# Fitting a nanobody to the surface of RlpA

This site on RlpA, a probable bacterial endolytic peptidoglycan transglycosylase, poses a mixed chemical problem. Small nonpolar side chains lie among charged groups and exposed backbone, so a binder must cover greasy patches while compensating polar atoms for the water it displaces.

No experiment stands behind the structures or binding outcomes here; both are computed predictions.

Target sequence: MASGTCGASYYAEGRMTASGERFNPSAMTAAHKTLPLGSRVRVTNPRNGDSVTVRINDRGPYVGGRCLDLSRAAFAAIGDIGAGVMRVKYEVLAR

Starting nanobody: QWQLVESGGGLVQAGGSLRLSCTASGFTVSRNVMGWYRQTAGNEREWVAFITRRGTTNYADSVKGRFTISRDNAKNTVYLQMNSLKPEDTAVYYCATPSELPPLGEGDFGYWGQGTPVTVSS

Modelled complex:
Amino acid sequence: MASGTCGASYYAEGRMTASGERFNPSAMTAAHKTLPLGSRVRVTNPRNGDSVTVRINDRGPYVGGRCLDLSRAAFAAIGDIGAGVMRVKYEVLAR
Amino acid sequence: QWQLVESGGGLVQAGGSLRLSCTASGFTVSRNVMGWYRQTAGNEREWVAFITRRGTTNYADSVKGRFTISRDNAKNTVYLQMNSLKPEDTAVYYCATPSELPPLGEGDFGYWGQGTPVTVSS
């Protein structure tokens, strides 16, 4: 299983995702540059140990230092929205 | 088996207040991320607020400054204090925990209660 760490941020504005869904900031989803759409990823905030599982349904981010853009709800479940970014551990889950 | 039961909803005039409660059984609220969603007819559920295990609170922009999430660990209960209510807050409110493992890790992880309806009249 693939795993690693990276910077994560969130996005809240709606548009069509790369998977063809309407973006829903309340759903537990995320964008990633290369993971297959539909991949399930456990995202852990190492500072507090909280985790959430997201489905990859979009592409990006394309900003250096970050590898995940979480939905607003997914970020809010494990981090501080006011901080805007956090380092996370991630683990791609088996299907 | 795990269960969430919401209560405290009702009819209130705009500008009023309500306090919703969510009591959990089968798991411990303080060891999980807990929160509230709401849903109006014909729409998807909208995230409202989360409280993390360590007590960090996060709110949707539409409710920030008016709603407060809190918990009482001795009662295994989460609260949503809703102040300065507006007609657009009318919805069924659901308690949720997105951190639990439902079948196969779908993006809507969490246990949902039955919901408690809130109507805010103008």
């Amino acid at each position: 299983m693939a795993s690693g760490t990276c910077g994560a941020s969130y996005y809240a504005e709606g548009r069509m995702t790369a998977s063809g869904e309407r973006f829903n900031p309340s759903a537990m989803t995320a964008a990633h540059k290369t993971l297959p759409l539909g991949s399930r990823v456990r995202v852990t905030n190492p500072r507090n140990g909280d985790s959430v599982t997201v489905r990859i349904n979009d592409r990006g981010p394309y900003v250096g230092g970050r590898c995940l853009d979480l939905s607003r709800a997914a970020f809010a479940a494990i981090g501080d929205i006011g901080a805007g970014v956090m380092r996370v551990k991630y683990e791609v889950l088996a299907r | 088996q795990w269960q969430l039961v919401e209560s405290g909803g009702g009819l209130v005039q705009a500008g009023g207040s309500l306090r919703l409660s969510c009591t959990a059984s089968g798991f411990t609220v303080s060891r999980n991320v807990m929160g509230w969603y709401r849903q109006t007819a014909g729409n998807e559920r909208e995230w409202v607020a989360f409280i993390t295990r360590r007590g960090t609170t996060n709110y949707a922009d539409s409710v920030k400054g008016r709603f407060t999430i809190s918990r009482d660990n001795a009662k295994n209960t989460v609260y949503l204090q809703m102040n300065s209510l507006k007609p657009e807050d009318t919805a069924v409110y659901y308690c949720a925990t997105p951190s639990e493992l439902p079948p196969l890790g779908e993006g809507d992880f969490g246990y949902w209660g039955q919901g408690t309806p809130v109507t805010v009249s103008s």

Substitutions always refer to the binder, and each design is compared with the working design, the best so far. Numbering runs sequentially along each chain, and CDR1 to CDR3 are the nanobody's variable loops.

## Val33Ser + Leu101Tyr

Does Val33Ser + Leu101Tyr weaken or strengthen binding?

Prediction: It strengthens binding, and both substitutions enter the working design.

In CDR1, Val33 rests against target Asp50 and Ala77, whereas serine hydrogen-bonds to the Ala77 backbone. Position 101 in CDR3 makes no steady contact either way. The new bond is a plausible cause, though the pair changes together.

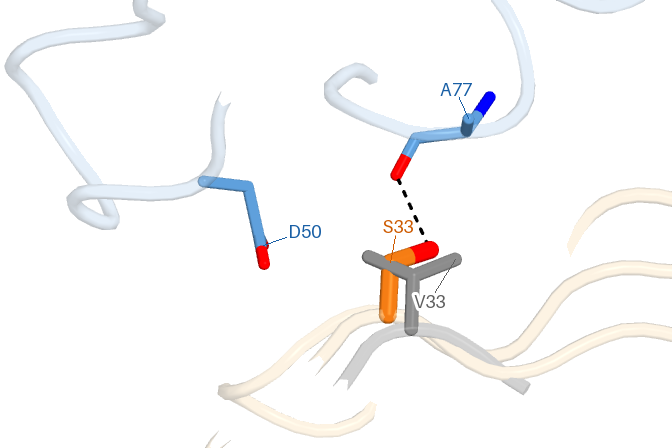
Val33Ser beside target Asp50 and Ala77, with the old side chain gray, the new one orange and target residues blue. Here and below, any dashes link polar atoms that lie close in one sampled model; the text counts only contacts that most of the models share.

## Glu100Tyr + Phe109His

Would Glu100Tyr + Phe109His leave binding unaffected?

Prediction: Yes, essentially, so the working design stands.

CDR3 loses Glu100's salt bridge to target Arg42 and Phe109's contact with target Ala27. Neither replacement finds a lasting partner, so the contacts don't explain the tolerance.

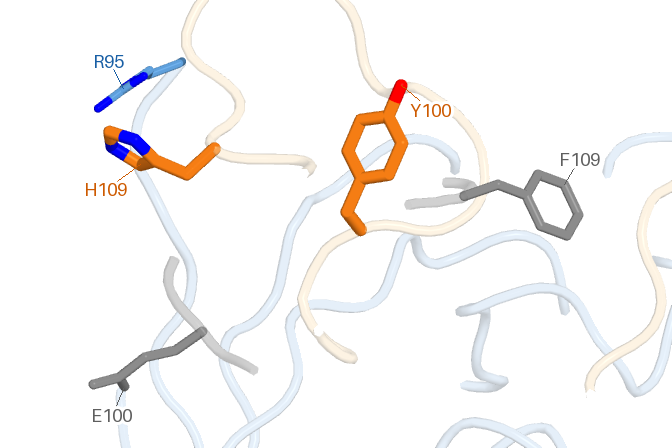
Glu100Tyr + Phe109His with target Arg95, the old binder overlaid on the new pose.

## Phe50Tyr + Arg53Tyr + Leu104Phe

What does Phe50Tyr + Arg53Tyr + Leu104Phe do to affinity?

Prediction: It lowers affinity sharply and is discarded.

In CDR2, Phe50 covers target Met28, Ala73, Ala76 and Ala77, while Arg53 hydrogen-bonds to target Gly49 and Asp50. Leu104 has no steady partner. The variant cannot be placed reliably, so disruption of CDR2 is only an inference.

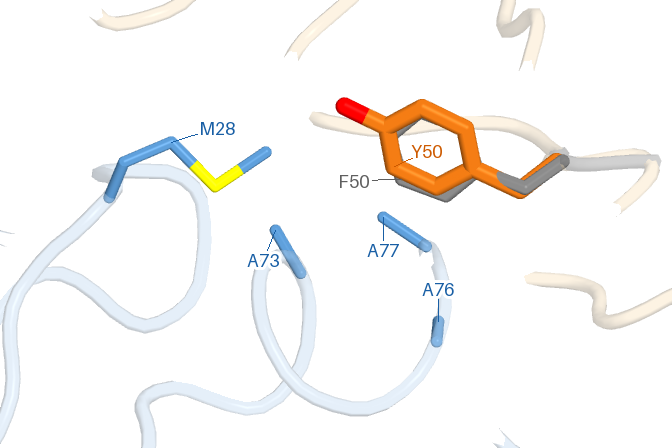
Phe50Tyr with target Met28, Ala73, Ala76 and Ala77.

## Asn32Arg

Is Asn32Arg a neutral change?

Prediction: No, it benefits binding and is carried forward.

Both side chains merely graze target Asp50. Elsewhere, binder Pro102 meets target Thr53, while Pro98 leaves target Ala77 and Glu100 loses its salt bridge. Attraction between arginine and Asp50 may help, but the contacts offer no clear explanation.

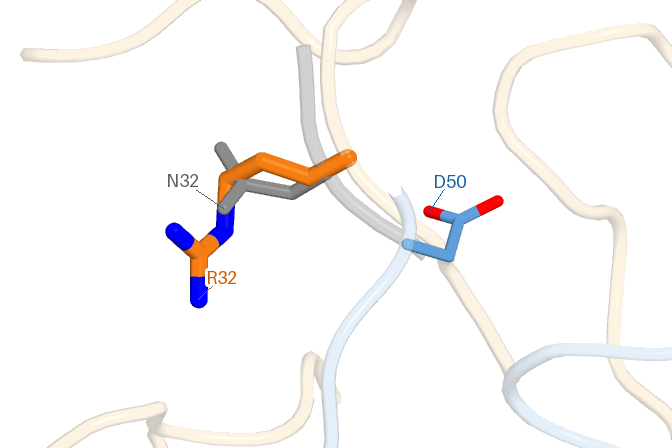
Asn32Arg near target Asp50.

## Asn58Glu + Tyr101Leu

Does Asn58Glu + Tyr101Leu tighten or loosen binding?

Prediction: It loosens binding greatly, and neither substitution stays.

Asn58 hydrogen-bonds to the target backbone at Ala76, Gly79 and Ile81, and Tyr101 by now bonds to target Arg42. No dependable binding arrangement emerges for the variant. Glutamate lacks asparagine's hydrogen-bond donor and leucine lacks tyrosine's hydroxyl, so either could contribute.

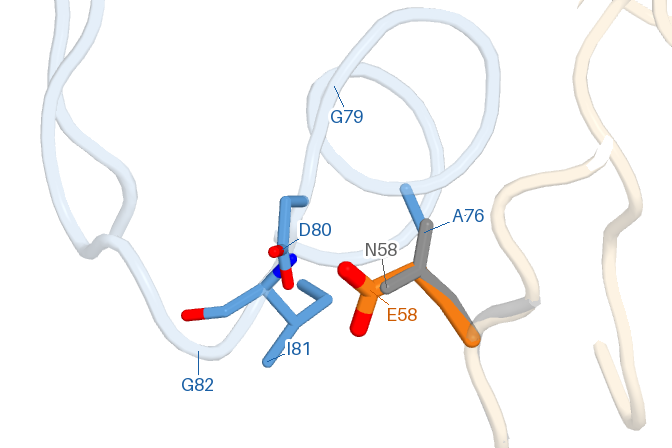
Asn58Glu overlaid on the earlier pose, with target Ala76, Gly79, Asp80 and Ile81.

## Arg54Thr + Leu104Glu + Gly110Ile

Is binding unaffected by Arg54Thr + Leu104Glu + Gly110Ile?

Prediction: No, it rises, and all three join the working design.

Ile110 reaches target Met28, a good nonpolar match where glycine had no steady contact. Thr54 touches target Asn48 as arginine did, and position 104 goes from brushing target Arg40 to having no stable partner. Binder Phe109 also settles against target Arg40 and Thr53, and Glu100 regains its salt bridge, though Asp108 loses one with target Arg55. No single substitution can claim the gain.

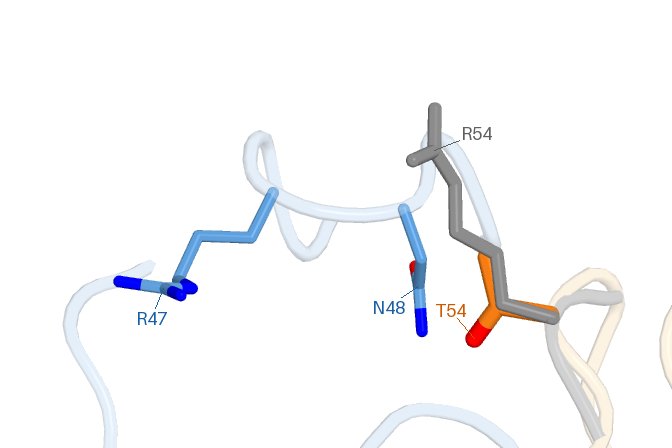
Arg54Thr beside target Arg47 and Asn48.

## Ser33Val + Phe50Tyr

How does Ser33Val + Phe50Tyr affect affinity?

Prediction: It lowers affinity and is dropped.

Valine trades Ser33's hydrogen bonds with target Asp50 and Ala77 for simple packing. Tyr50 retains phenylalanine's contacts with target Met28, Ala76 and Ala77. The cost could come from the lost bonds or from bringing a hydroxyl to a nonpolar patch.

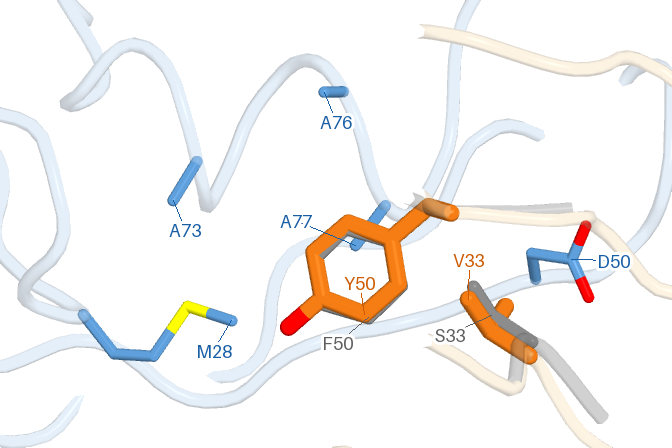
Ser33Val + Phe50Tyr with target Met28, Asp50, Ala73, Ala76 and Ala77.

## Ser33Val + Pro98Phe + Glu100Gly

Is Ser33Val + Pro98Phe + Glu100Gly neutral for binding?

Prediction: No, it is highly detrimental and is set aside.

Ser33's hydrogen bonds and Glu100's salt bridge disappear. Pro98 lies against target Val52, but phenylalanine turns to target Met28 and Ala77. Replacing rigid proline while adding flexible glycine may also unsettle CDR3.

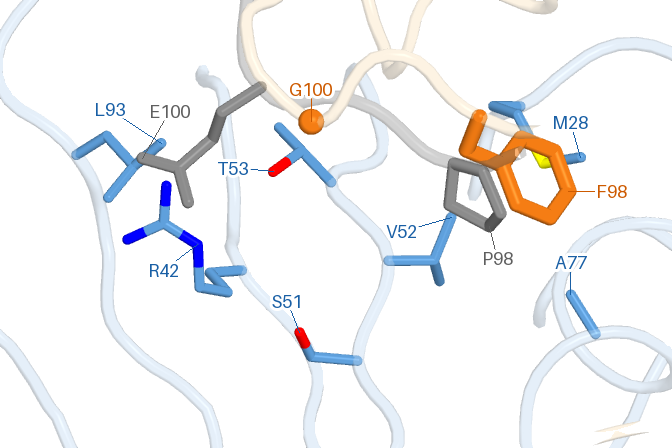
Pro98Phe + Glu100Gly with target Met28, Arg42, Val52 and Ala77.

## Phe109Tyr

Does Phe109Tyr weaken or strengthen binding?

Prediction: Neither; binding holds steady, and phenylalanine stays.

Both rings lie across target Arg40, Thr53, Val54 and Arg55. Tyrosine adds a hydrogen bond to Arg40, which may only repay the cost of displacing water.

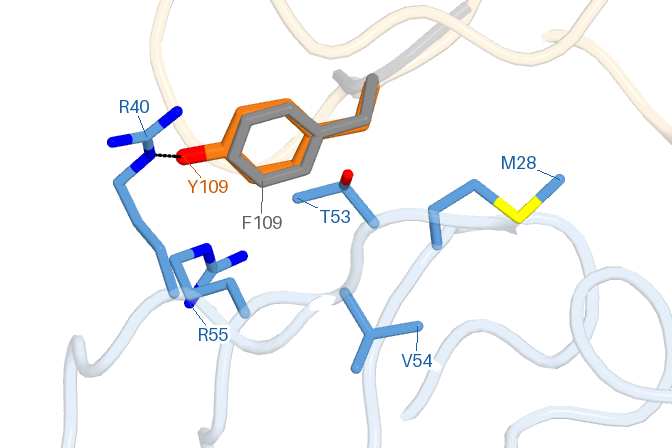
Phe109Tyr with target Met28, Arg40, Thr53, Val54 and Arg55.

## Thr54Arg + Pro98Tyr

Would Thr54Arg + Pro98Tyr leave binding as it is?

Prediction: No, binding drops steeply, and the pair is rejected.

Both positions keep their neighbors and add hydrogen bonds to the target backbone, Arg54 at Asn48 and Tyr98 at Ser51. These gains don't explain the decline. Proline may matter more for shaping CDR3 than for what it touches.

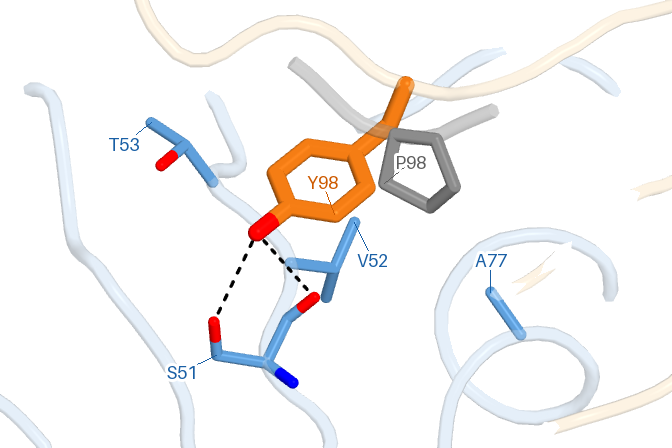
Pro98Tyr with target Ser51, Val52, Thr53 and Ala77.

## Arg53Thr + Thr56Lys

What does Arg53Thr + Thr56Lys do to affinity?

Prediction: It leaves affinity about the same and is not adopted.

The binder's new Thr53 gives up target Gly49 but still hydrogen-bonds to target Asn48 and Asp50. Lys56 keeps threonine's contact with target Asp80 and adds a salt bridge. The effects may be small or may cancel.

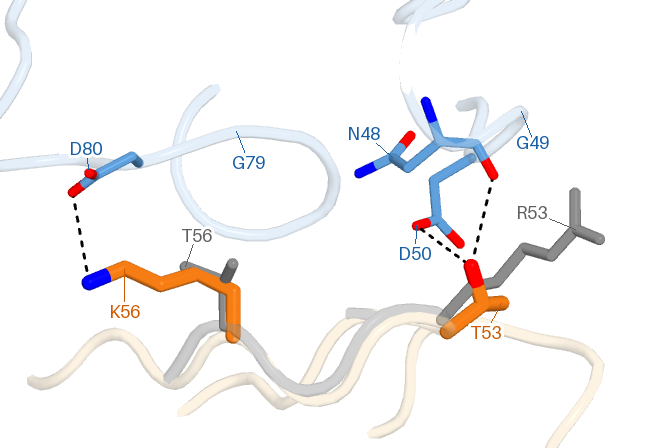
Arg53Thr + Thr56Lys with target Asn48, Gly49, Asp50, Gly79 and Asp80.

## Glu100Gly

Is Glu100Gly a neutral change?

Prediction: Yes, and the working design keeps glutamate.

The salt bridge to target Arg42 and contact with target Leu93 give way to a backbone hydrogen bond with Arg42. This suggests that glycine alone does not account for the loss with Ser33Val + Pro98Phe + Glu100Gly.

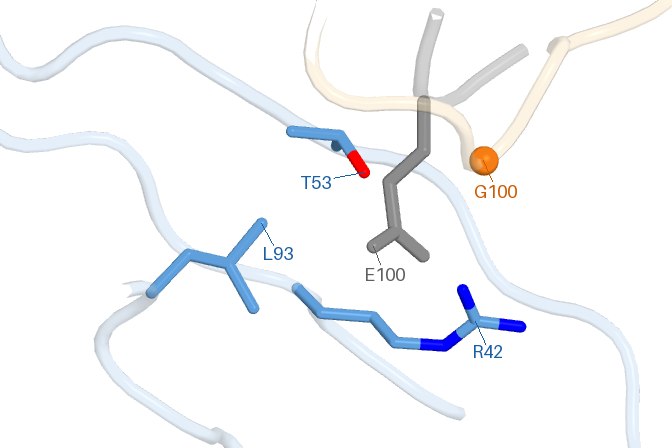
Glu100Gly with target Arg42, Thr53 and Leu93.

## Ser33Val + Pro98Tyr + Glu100Asp

Does Ser33Val + Pro98Tyr + Glu100Asp strengthen or weaken binding?

Prediction: It weakens binding severely and is discarded.

Tyr98 stays against target Val52 and adds hydrogen bonds to target Thr53. However, Val33 loses serine's bonds, and the shorter Asp100 scarcely reaches target Arg42. Since that salt bridge appears dispensable, positions 33 and 98 are the likelier causes.

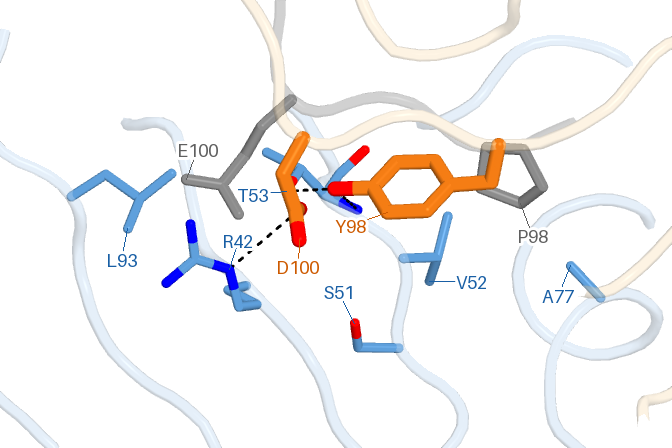
Pro98Tyr + Glu100Asp with target Arg42, Ser51, Val52 and Thr53.

## Pro98Phe + Glu100Gly + Ile110Ala

Is binding unchanged by Pro98Phe + Glu100Gly + Ile110Ala?

Prediction: No, it falls sharply, so the working design stands.

Position 98 shifts from target Val52 to Met28 and Ala77, while the small Ala110 no longer reaches Met28. Gly100 swaps the salt bridge for a backbone bond with target Thr53. Losing proline is again a suspect, alongside the lost isoleucine packing.

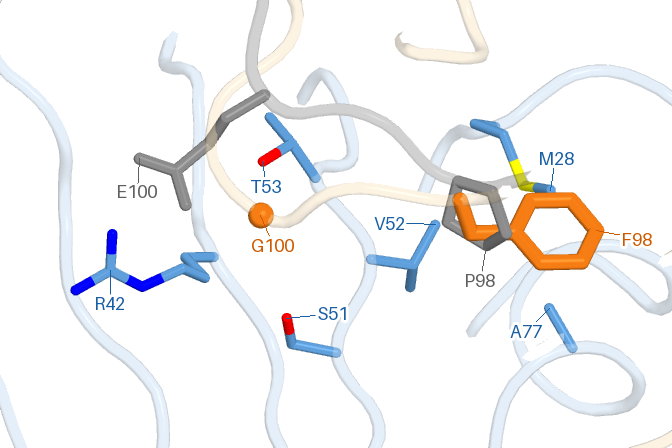
Pro98Phe + Glu100Gly with target Met28, Arg42, Val52, Thr53 and Ala77, the old binder overlaid on the new pose.

## Arg32Tyr + Asn58Asp + Tyr59His

How does Arg32Tyr + Asn58Asp + Tyr59His change affinity?

Prediction: It lowers affinity greatly and is not kept.

Arg32 and Tyr59 only skim target Asp50 and Arg72, respectively, whereas Asn58 grips the target backbone. Aspartate would remove a donor and put negative charge near backbone carbonyls. That explanation is tentative, because the variant's placement is uncertain.

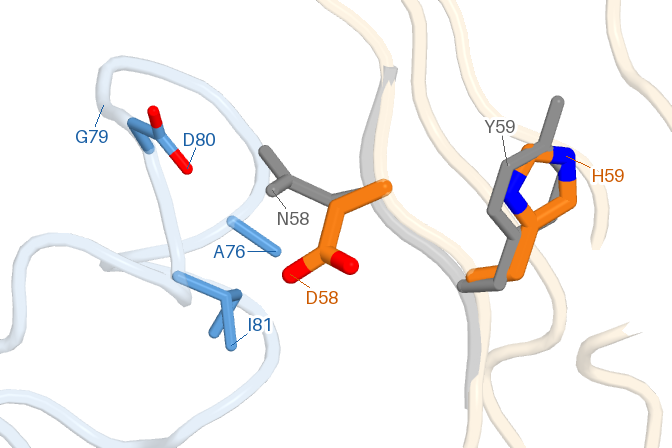
Asn58Asp + Tyr59His overlaid on the earlier pose, with target Ala76, Gly79, Asp80 and Ile81.

## Thr54Leu + Phe109Tyr

Is Thr54Leu + Phe109Tyr neutral for binding?

Prediction: Yes, and neither substitution is retained.

Leucine touches target Asn48 as threonine does. Tyr109 again bonds to target Arg40, though it loses contact with target Arg55. Both positions seem to allow some variation.

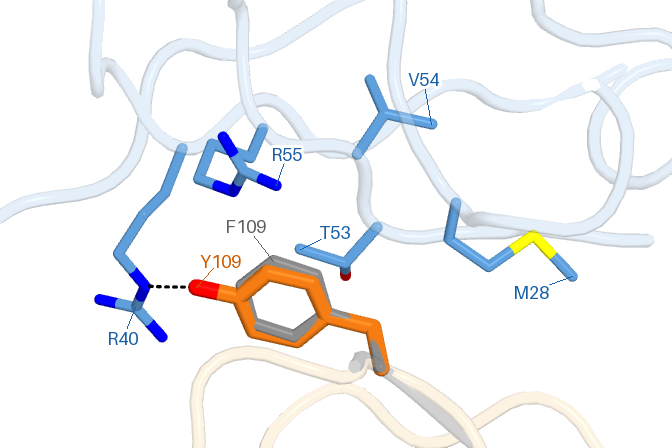
Phe109Tyr with target Met28, Arg40, Thr53, Val54 and Arg55.

## What this target wants from a binder

The best design carries Asn32Arg + Val33Ser + Arg54Thr + Leu101Tyr + Leu104Glu + Gly110Ile. It is predicted to bind far better than the start, with a confidently modelled interface.

Final sequence: QWQLVESGGGLVQAGGSLRLSCTASGFTVSRRSMGWYRQTAGNEREWVAFITRTGTTNYADSVKGRFTISRDNAKNTVYLQMNSLKPEDTAVYYCATPSEYPPEGEGDFIYWGQGTPVTVSS

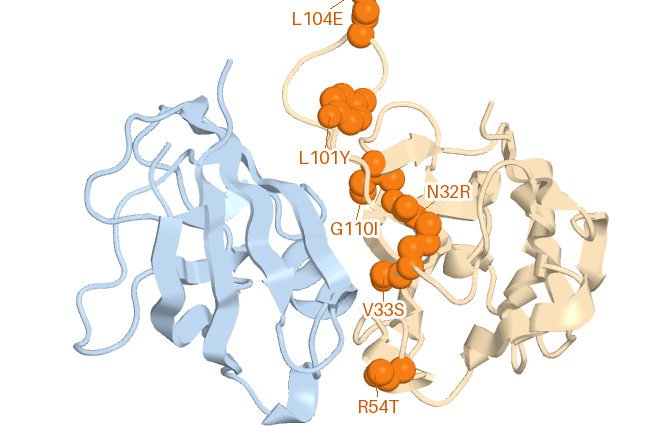
The final complex, with the target pale blue, the binder pale orange and substituted side chains as orange spheres.

The predictions favor compact hydrogen-bonding side chains, binder Ser33 and Asn58, against the target backbone from Ala76 to Ile81. They also favor nonpolar cover: Phe50 over target Met28 and the helical alanines, Ile110 against Met28, and an aromatic ring at 109 across the target's strands. Proline is preferred at binder position 98 and arginine at 32, the only gain isolated by a single substitution. Framework residues Tyr37, Glu44, Trp47 and Asp61 also contact the target but remain untested.

The predictions disfavor designs with an aromatic at 98, an acid at 58, tyrosine at 50 or valine at 33, although each appears only alongside other substitutions. Extra salt bridges and hydrogen bonds at binder positions 56, 100 and 109 bring no clear predicted reward.